Side-chain edits in a minibinder against a DUF6848 protein

The target is a DUF6848 domain-containing protein from Eubacteriales, possibly a single domain of it. Its site is a largely helical surface, bordered by loops, that mixes aromatic, aliphatic and polar side chains.

Target sequence: MEQNKKAATKLEELREAYKSTGKKVYEVTITIEEDDESKKELGFIFRKPNTASYDRYMKMASASSTKAIRTFIQDNIVPEQEEELRDVVEEYPASAISIGEKLLYMLGLSKATSVKKL

Starting binder sequence: MSLIEIMYQQINETRQALAQEEEVIFYQLMAREGQDDEEVERLRERARQLLHALIYLDYLEEFLDRLEAAQQ

This is the structural model for those sequences.
């Protein structure tokens, strides 16, 4: 309870900070089930991936898609959440797939429904 | 060639083919940026399916690693 409230407040502040700069960023939200009685909702703010980021993903995917997608999301996370993302992916490896799937398909989709432009 | 070696080879060949198709689809999506029609949706869904298949190949390879280690 207390940790979720603090995390939500931090994300709200970060969201507002990026909104005020006018920079194009996108928020991806995932839900992690910690046990049968609790769920944790996490939000991560990403820069729009550029062509170099996609090229890197595609080159790595022929050897390991798992590593490619982890690198892709880490390449594009806003600096304020770099450590948080790394920690979440380490604790919940499947989260990288959920996050990266949503982020990857923004390319060619100016109106991605599962990714919210701030 | 052992059965396990054959399986590794087939995994690698399949990964290369799926990754190539995924790359083609990403370039098709780049060319259609800003469009939102039925073909774009099909390309997006196909790319998602390819990603999941590639991830399953990673898991299968990991399983073979464990199976091989258990035989020693």
């Amino acid at each position: 309870m207390e940790q979720n409230k603090k995390a939500a407040t931090k994300l709200e502040e970060l969201r507002e900070a990026y909104k005020s700069t006018g920079k194009k960023v996108y928020e991806v939200t995932i839900t992690i089930e910690e046990d049968d009685e609790s769920k944790k909702e996490l939000g991560f703010i990403f820069r729009k991936p550029n062509t170099a980021s996609y090229d890197r993903y595609m080159k790595m995917a022929s050897a390991s898609s798992t590593k490619a997608i982890r690198t892709f999301i880490q390449d594009n996370i806003v600096p304020e959440q770099e450590e948080e993302l790394r920690d979440v992916v380490e604790e919940y490896p499947a989260s990288a797939i959920s996050i990266g799937e949503k982020l990857l398909y923004m390319l060619g989709l100016s109106k991605a429904t599962s990714v919210k432009k701030l | 060639m052992s059965l396990i070696e054959i399986m590794y080879q087939q995994i690698n060949e399949t990964r290369q083919a799926l990754a190539q198709e995924e790359e083609v689809i990403f370039y098709q999506l780049m060319a259609r940026e800003g469009q939102d029609d039925e073909e774009v949706e099909r390309l997006r869904e196909r790319a998602r399916q390819l990603l999941h298949a590639l991830i399953y190949l990673d898991y299968l390879e990991e399983f073979l690693d464990r199976l091989e280690a258990a035989q020693q």

The 72-residue binder meets the site with two helices and an intervening loop. All structures and changes in binding are computed, not measured. Each round makes one edit to the best binder so far, the incumbent.

Round 1, arginine 48 to lysine, is predicted to be a neutral change, and the incumbent stays. On the binder's second helix, arginine forms a salt bridge with target Glu101. Lysine loses that bridge but retains the packing and backbone hydrogen bond with target Tyr105, so the bridge appears dispensable.

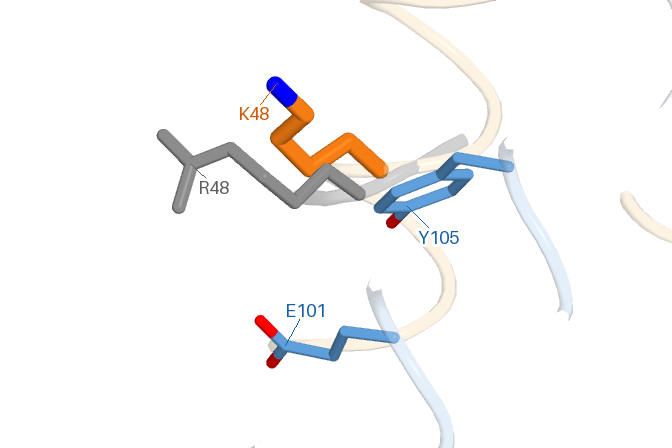
Arginine 48 to lysine beside target Glu101 and Tyr105, with the old side chain gray, the new one orange and target residues blue. Only one of the repeated predictions is pictured each time, with dashes for its possible hydrogen bonds; some don't hold up in repeat predictions, and the text doesn't count them.

In round 2, the glutamate 33 to isoleucine variant has a predicted hold about as firm as the incumbent's and is not kept. This loop position gives up a salt bridge to target Lys48 and only grazes target Leu107 and Gly108. The charge pair seems to contribute little.

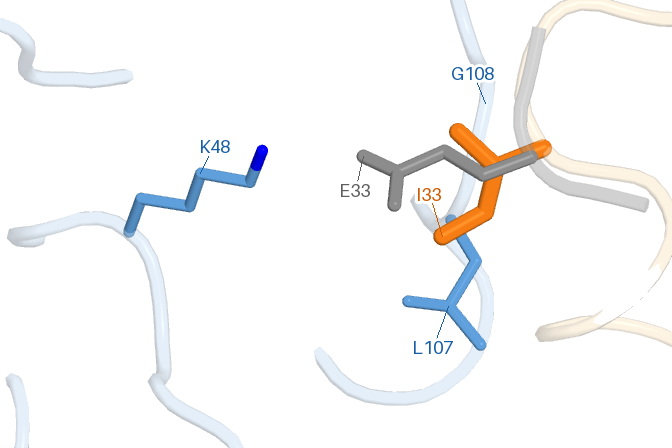
Glutamate 33 to isoleucine, with target Lys48, Leu107 and Gly108.

With leucine 51 to phenylalanine in round 3, the binder is predicted to hold the target more firmly, and the variant becomes the incumbent. Leucine, on the second helix, rests against target Ile69, Glu101 and Tyr105. The ring retains these and reaches target Ile97 and Leu104, while binder Ile55 gains contact with target Ser65. The larger side chain probably fills this mostly hydrophobic patch more completely.

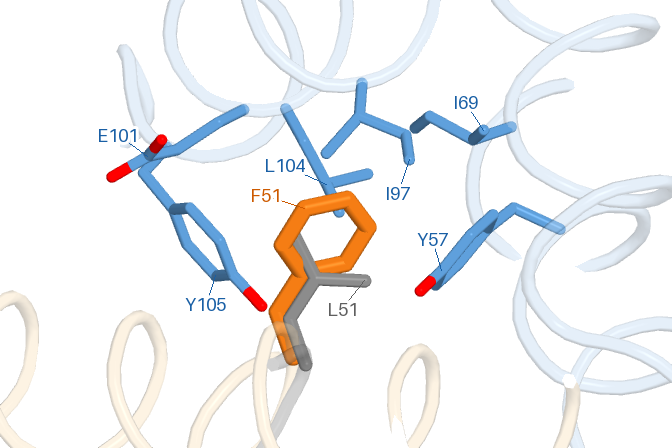
Leucine 51 to phenylalanine, with target Tyr57, Ile69, Ile97, Glu101, Leu104 and Tyr105.

In the arginine 15 to aspartate variant of round 4, predicted recognition of the target is far poorer, and the edit is dropped. Arginine lies against target Ser62 and Ala63 from the first helix; with aspartate, the binder cannot be placed reliably. A short, negative side chain may be unable to replace that long reach.

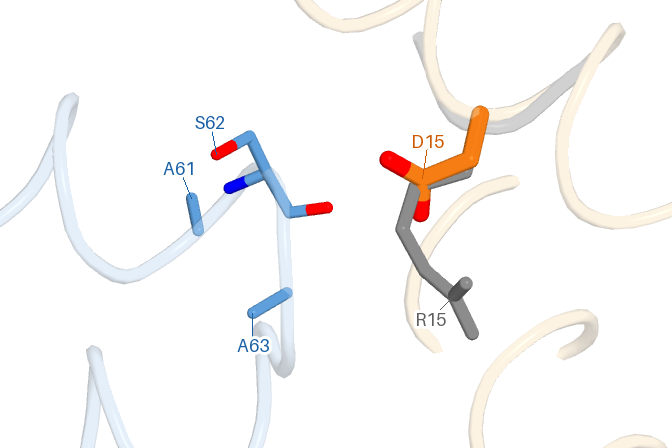
Arginine 15 to aspartate, laid onto the earlier design's pose, with target Ala61, Ser62 and Ala63.

After phenylalanine 51 to asparagine in round 5, computed binding is sharply reduced, so phenylalanine stays. No dependable pose emerges. A small polar amide is presumably a poor substitute for the ring among target Ile69, Ile97 and Leu104, consistent with phenylalanine also outranking leucine.

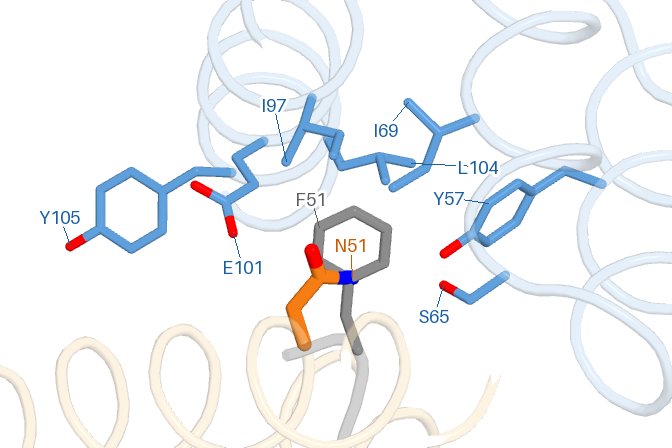
Phenylalanine 51 to asparagine, with target Tyr57, Ser65, Ile69, Ile97, Glu101, Leu104 and Tyr105.

Round 6, aspartate 58 to threonine, gives a much worse predicted binder and is discarded. From the second helix, aspartate hydrogen-bonds to target Ser64 and Thr66 and to the backbone of Ser65 and Thr66, as suits a carboxylate near the start of a target helix. Threonine merely touches Thr66, and binder Glu22 and Ala47 lose their hydrogen bonds to target Tyr105. The aspartate thus appears to anchor the wider interface.

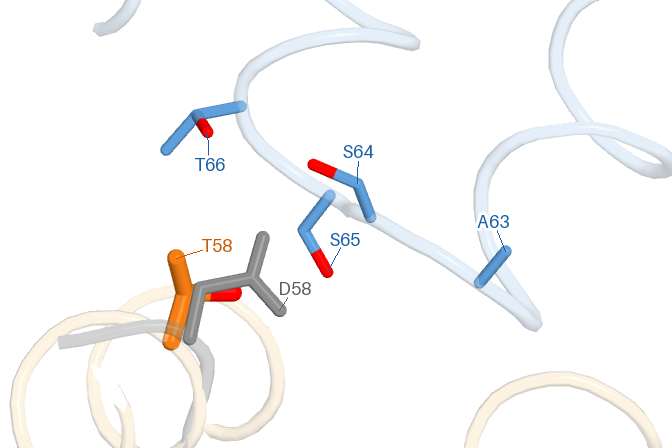
Aspartate 58 to threonine, with target Ala63, Ser64, Ser65 and Thr66.

Judged against the incumbent, the glutamate 22 to histidine variant of round 7 has a firmer predicted hold and replaces it. Glutamate, on the first helix, hydrogen-bonds to target Tyr57 and Tyr105. Histidine keeps the Tyr105 bond and packs against that residue and target Met58, although binder Arg48 loses its salt bridge. A compact, mostly uncharged ring may suit these aromatic surroundings better than a carboxylate.

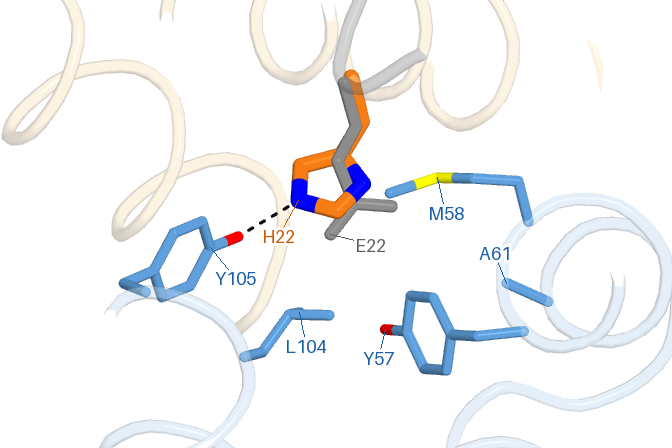
Glutamate 22 to histidine, with target Tyr57, Met58, Ala61, Leu104 and Tyr105.

With leucine 54 to methionine in round 8, the binder is expected to hold about as firmly, and the incumbent is unchanged. Either side chain only brushes target Ser65 from the second helix. The bridge from binder Arg48 to target Glu101 returns without evident benefit.

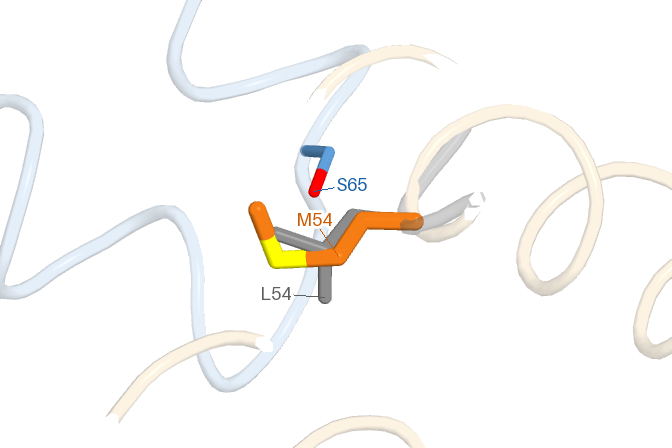
Leucine 54 to methionine, with target Ser65.

In round 9, the phenylalanine 26 to leucine variant shows better predicted recognition and is carried forward. This first-helix position still meets target Met58, Leu104 and Tyr105, but trades Tyr54 and Leu107 for Tyr57. Binder His22 shifts from target Met58 to Tyr57, while binder Tyr27 gains target Met58 and binder Met30 gains target Thr51. The smaller side chain may let its neighbors settle against the target.

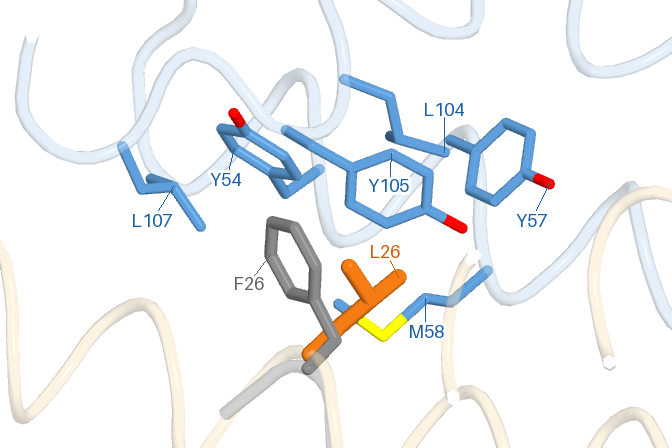
Phenylalanine 26 to leucine, with target Tyr54, Tyr57, Met58, Leu104, Tyr105 and Leu107.

Modelled binding after aspartate 58 to leucine, in round 10, is greatly reduced, and aspartate remains. The hydrogen bonds to target Ser64, Ser65 and Thr66 vanish, and the binder adopts a different pose with the leucine against target Leu107. As with threonine, the likely cause is loss of the carboxylate anchor.

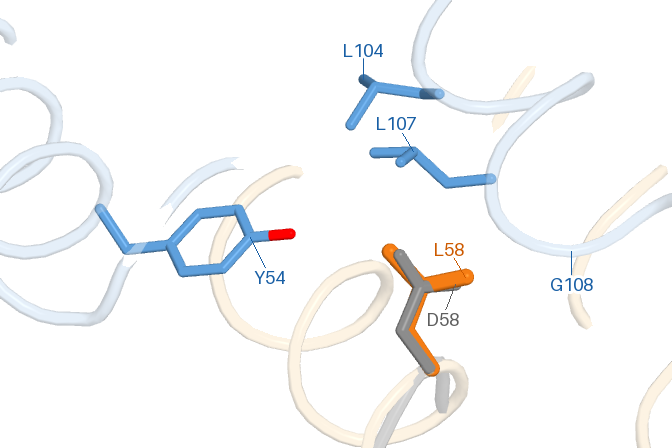
Aspartate 58 to leucine, with the old binder laid onto the new pose beside target Tyr54, Leu104, Leu107 and Gly108.

Round 11, methionine 30 to asparagine, yields a worse predicted binder and is not adopted. Methionine extends from the first helix across target Thr51, Tyr54 and Leu107, whereas asparagine scarcely reaches Leu107. It is probably too short and polar to cover this surface.

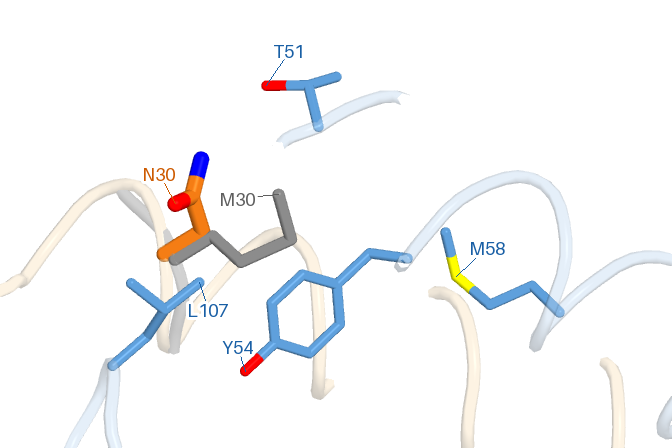
Methionine 30 to asparagine, with target Thr51, Tyr54, Met58 and Leu107.

In round 12, the histidine 22 to tyrosine variant has a far looser predicted hold than the incumbent, which stands. Tyrosine still lies against target Tyr57 but hydrogen-bonds to it instead of Tyr105. Binder Leu26, Met30 and Glu33 lose contact with target Tyr105, Thr51 and Leu107, respectively. The larger ring may displace the first helix, and it lacks the Tyr105 bond that both glutamate and histidine make.

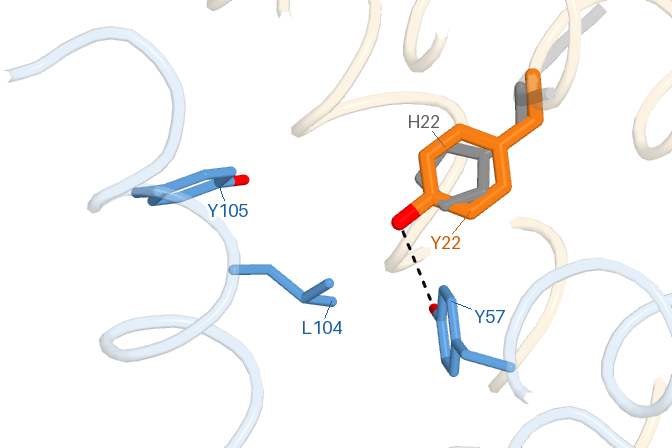
Histidine 22 to tyrosine, with target Tyr57, Leu104 and Tyr105.

With glutamine 35 to glutamate in round 13, the binder is predicted to hold about as firmly, and the edit is set aside. Neither loop residue makes lasting contact with the target, which likely explains why the added charge matters little.

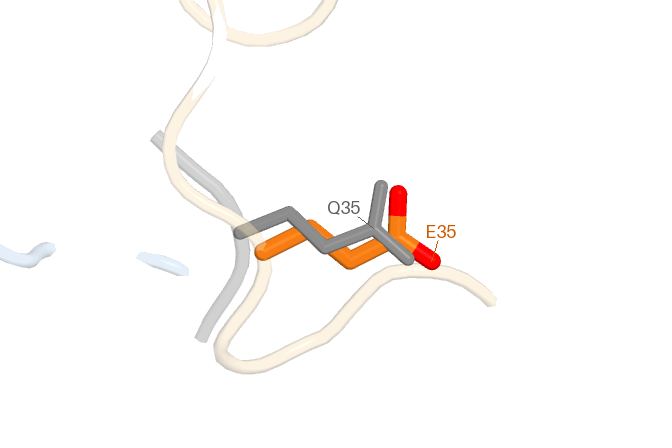
Glutamine 35 to glutamate, with no target residue close enough to draw.

In the histidine 52 to tyrosine variant of round 14, predicted recognition is essentially intact, and the incumbent stays. This second-helix position loses a hydrogen bond to target Glu101, remains against it, and adds contact with target Ile97. The loss and gain may cancel.

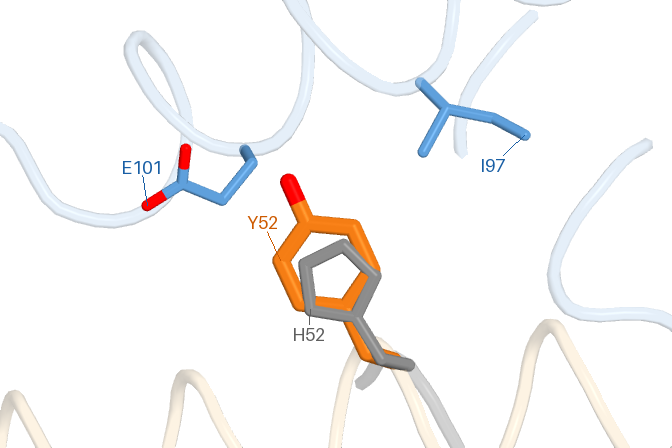
Histidine 52 to tyrosine, with target Ile97 and Glu101.

After leucine 29 to valine in round 15, computed binding is reduced, so leucine is retained. Leucine lightly touches target Tyr105 and Leu107, while valine sits against Leu107 alone. These contacts do not explain the decline; valine's lower helix propensity may unsettle the first helix.

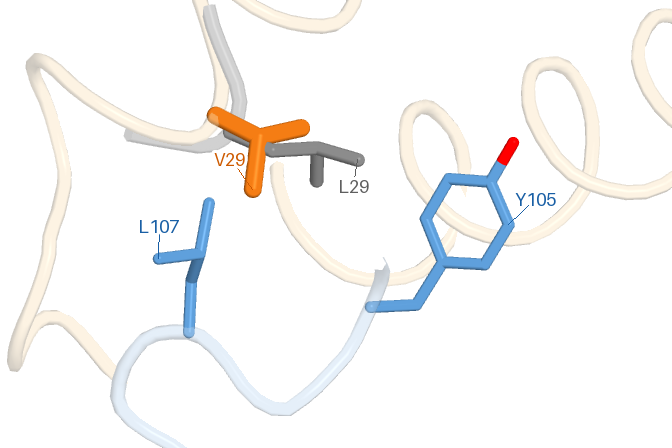
Leucine 29 to valine, with target Tyr105 and Leu107.

Round 16, arginine 44 to glutamate, is predicted to be neutral and is not kept. Arginine, on the second helix, hydrogen-bonds to the backbone of target Leu107; glutamate only skims target Tyr105, Gly108 and Leu109. Tolerance of the charge reversal suggests that this bond is peripheral.

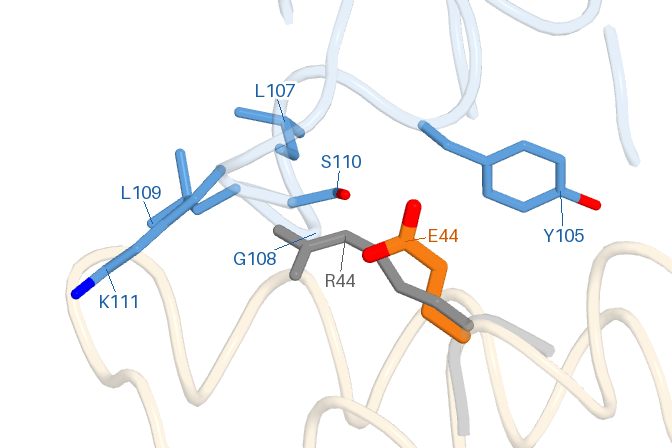
Arginine 44 to glutamate, with target Tyr105, Leu107, Gly108, Leu109, Ser110 and Lys111.

The best design overall combines leucine 51 to phenylalanine, glutamate 22 to histidine and phenylalanine 26 to leucine. It is predicted to bind far better than the starting design, with a confidently modelled interface.

Final binder sequence: MSLIEIMYQQINETRQALAQEHEVILYQLMAREGQDDEEVERLRERARQLFHALIYLDYLEEFLDRLEAAQQ

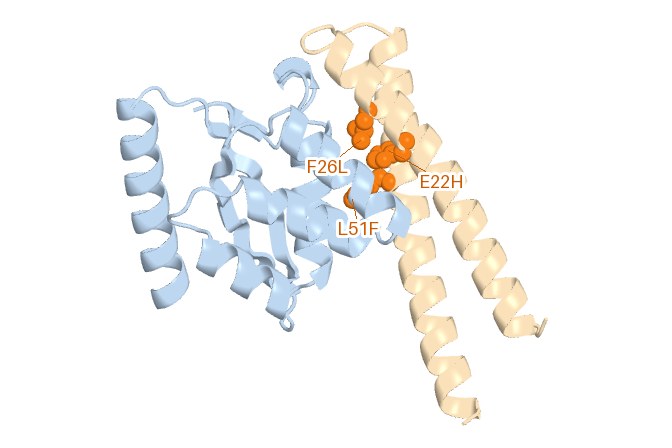
The final complex, with the target pale blue, the binder pale orange and side chains that differ from the start as orange spheres.

The predictions favor hydrophobic side chains sized to their positions: phenylalanine at binder position 51 against target Ile69, Ile97, Leu104 and Tyr105, leucine at 26 against target Tyr57, Met58, Leu104 and Tyr105, and methionine at 30 over target Thr51, Tyr54 and Leu107. They also favor histidine at 22 bonded to target Tyr105, aspartate at 58 bonded to target Ser64 through Thr66, and arginine at 15 along target Ser62 and Ala63. Binder positions 33, 35, 44, 48, 52 and 54 tolerate the single edits tried, including loss of a salt bridge. The changes to avoid, by these predictions, are short polar side chains at 15, 30 and 51, a bulkier ring at 22, valine at 29, and loss of the carboxylate at 58.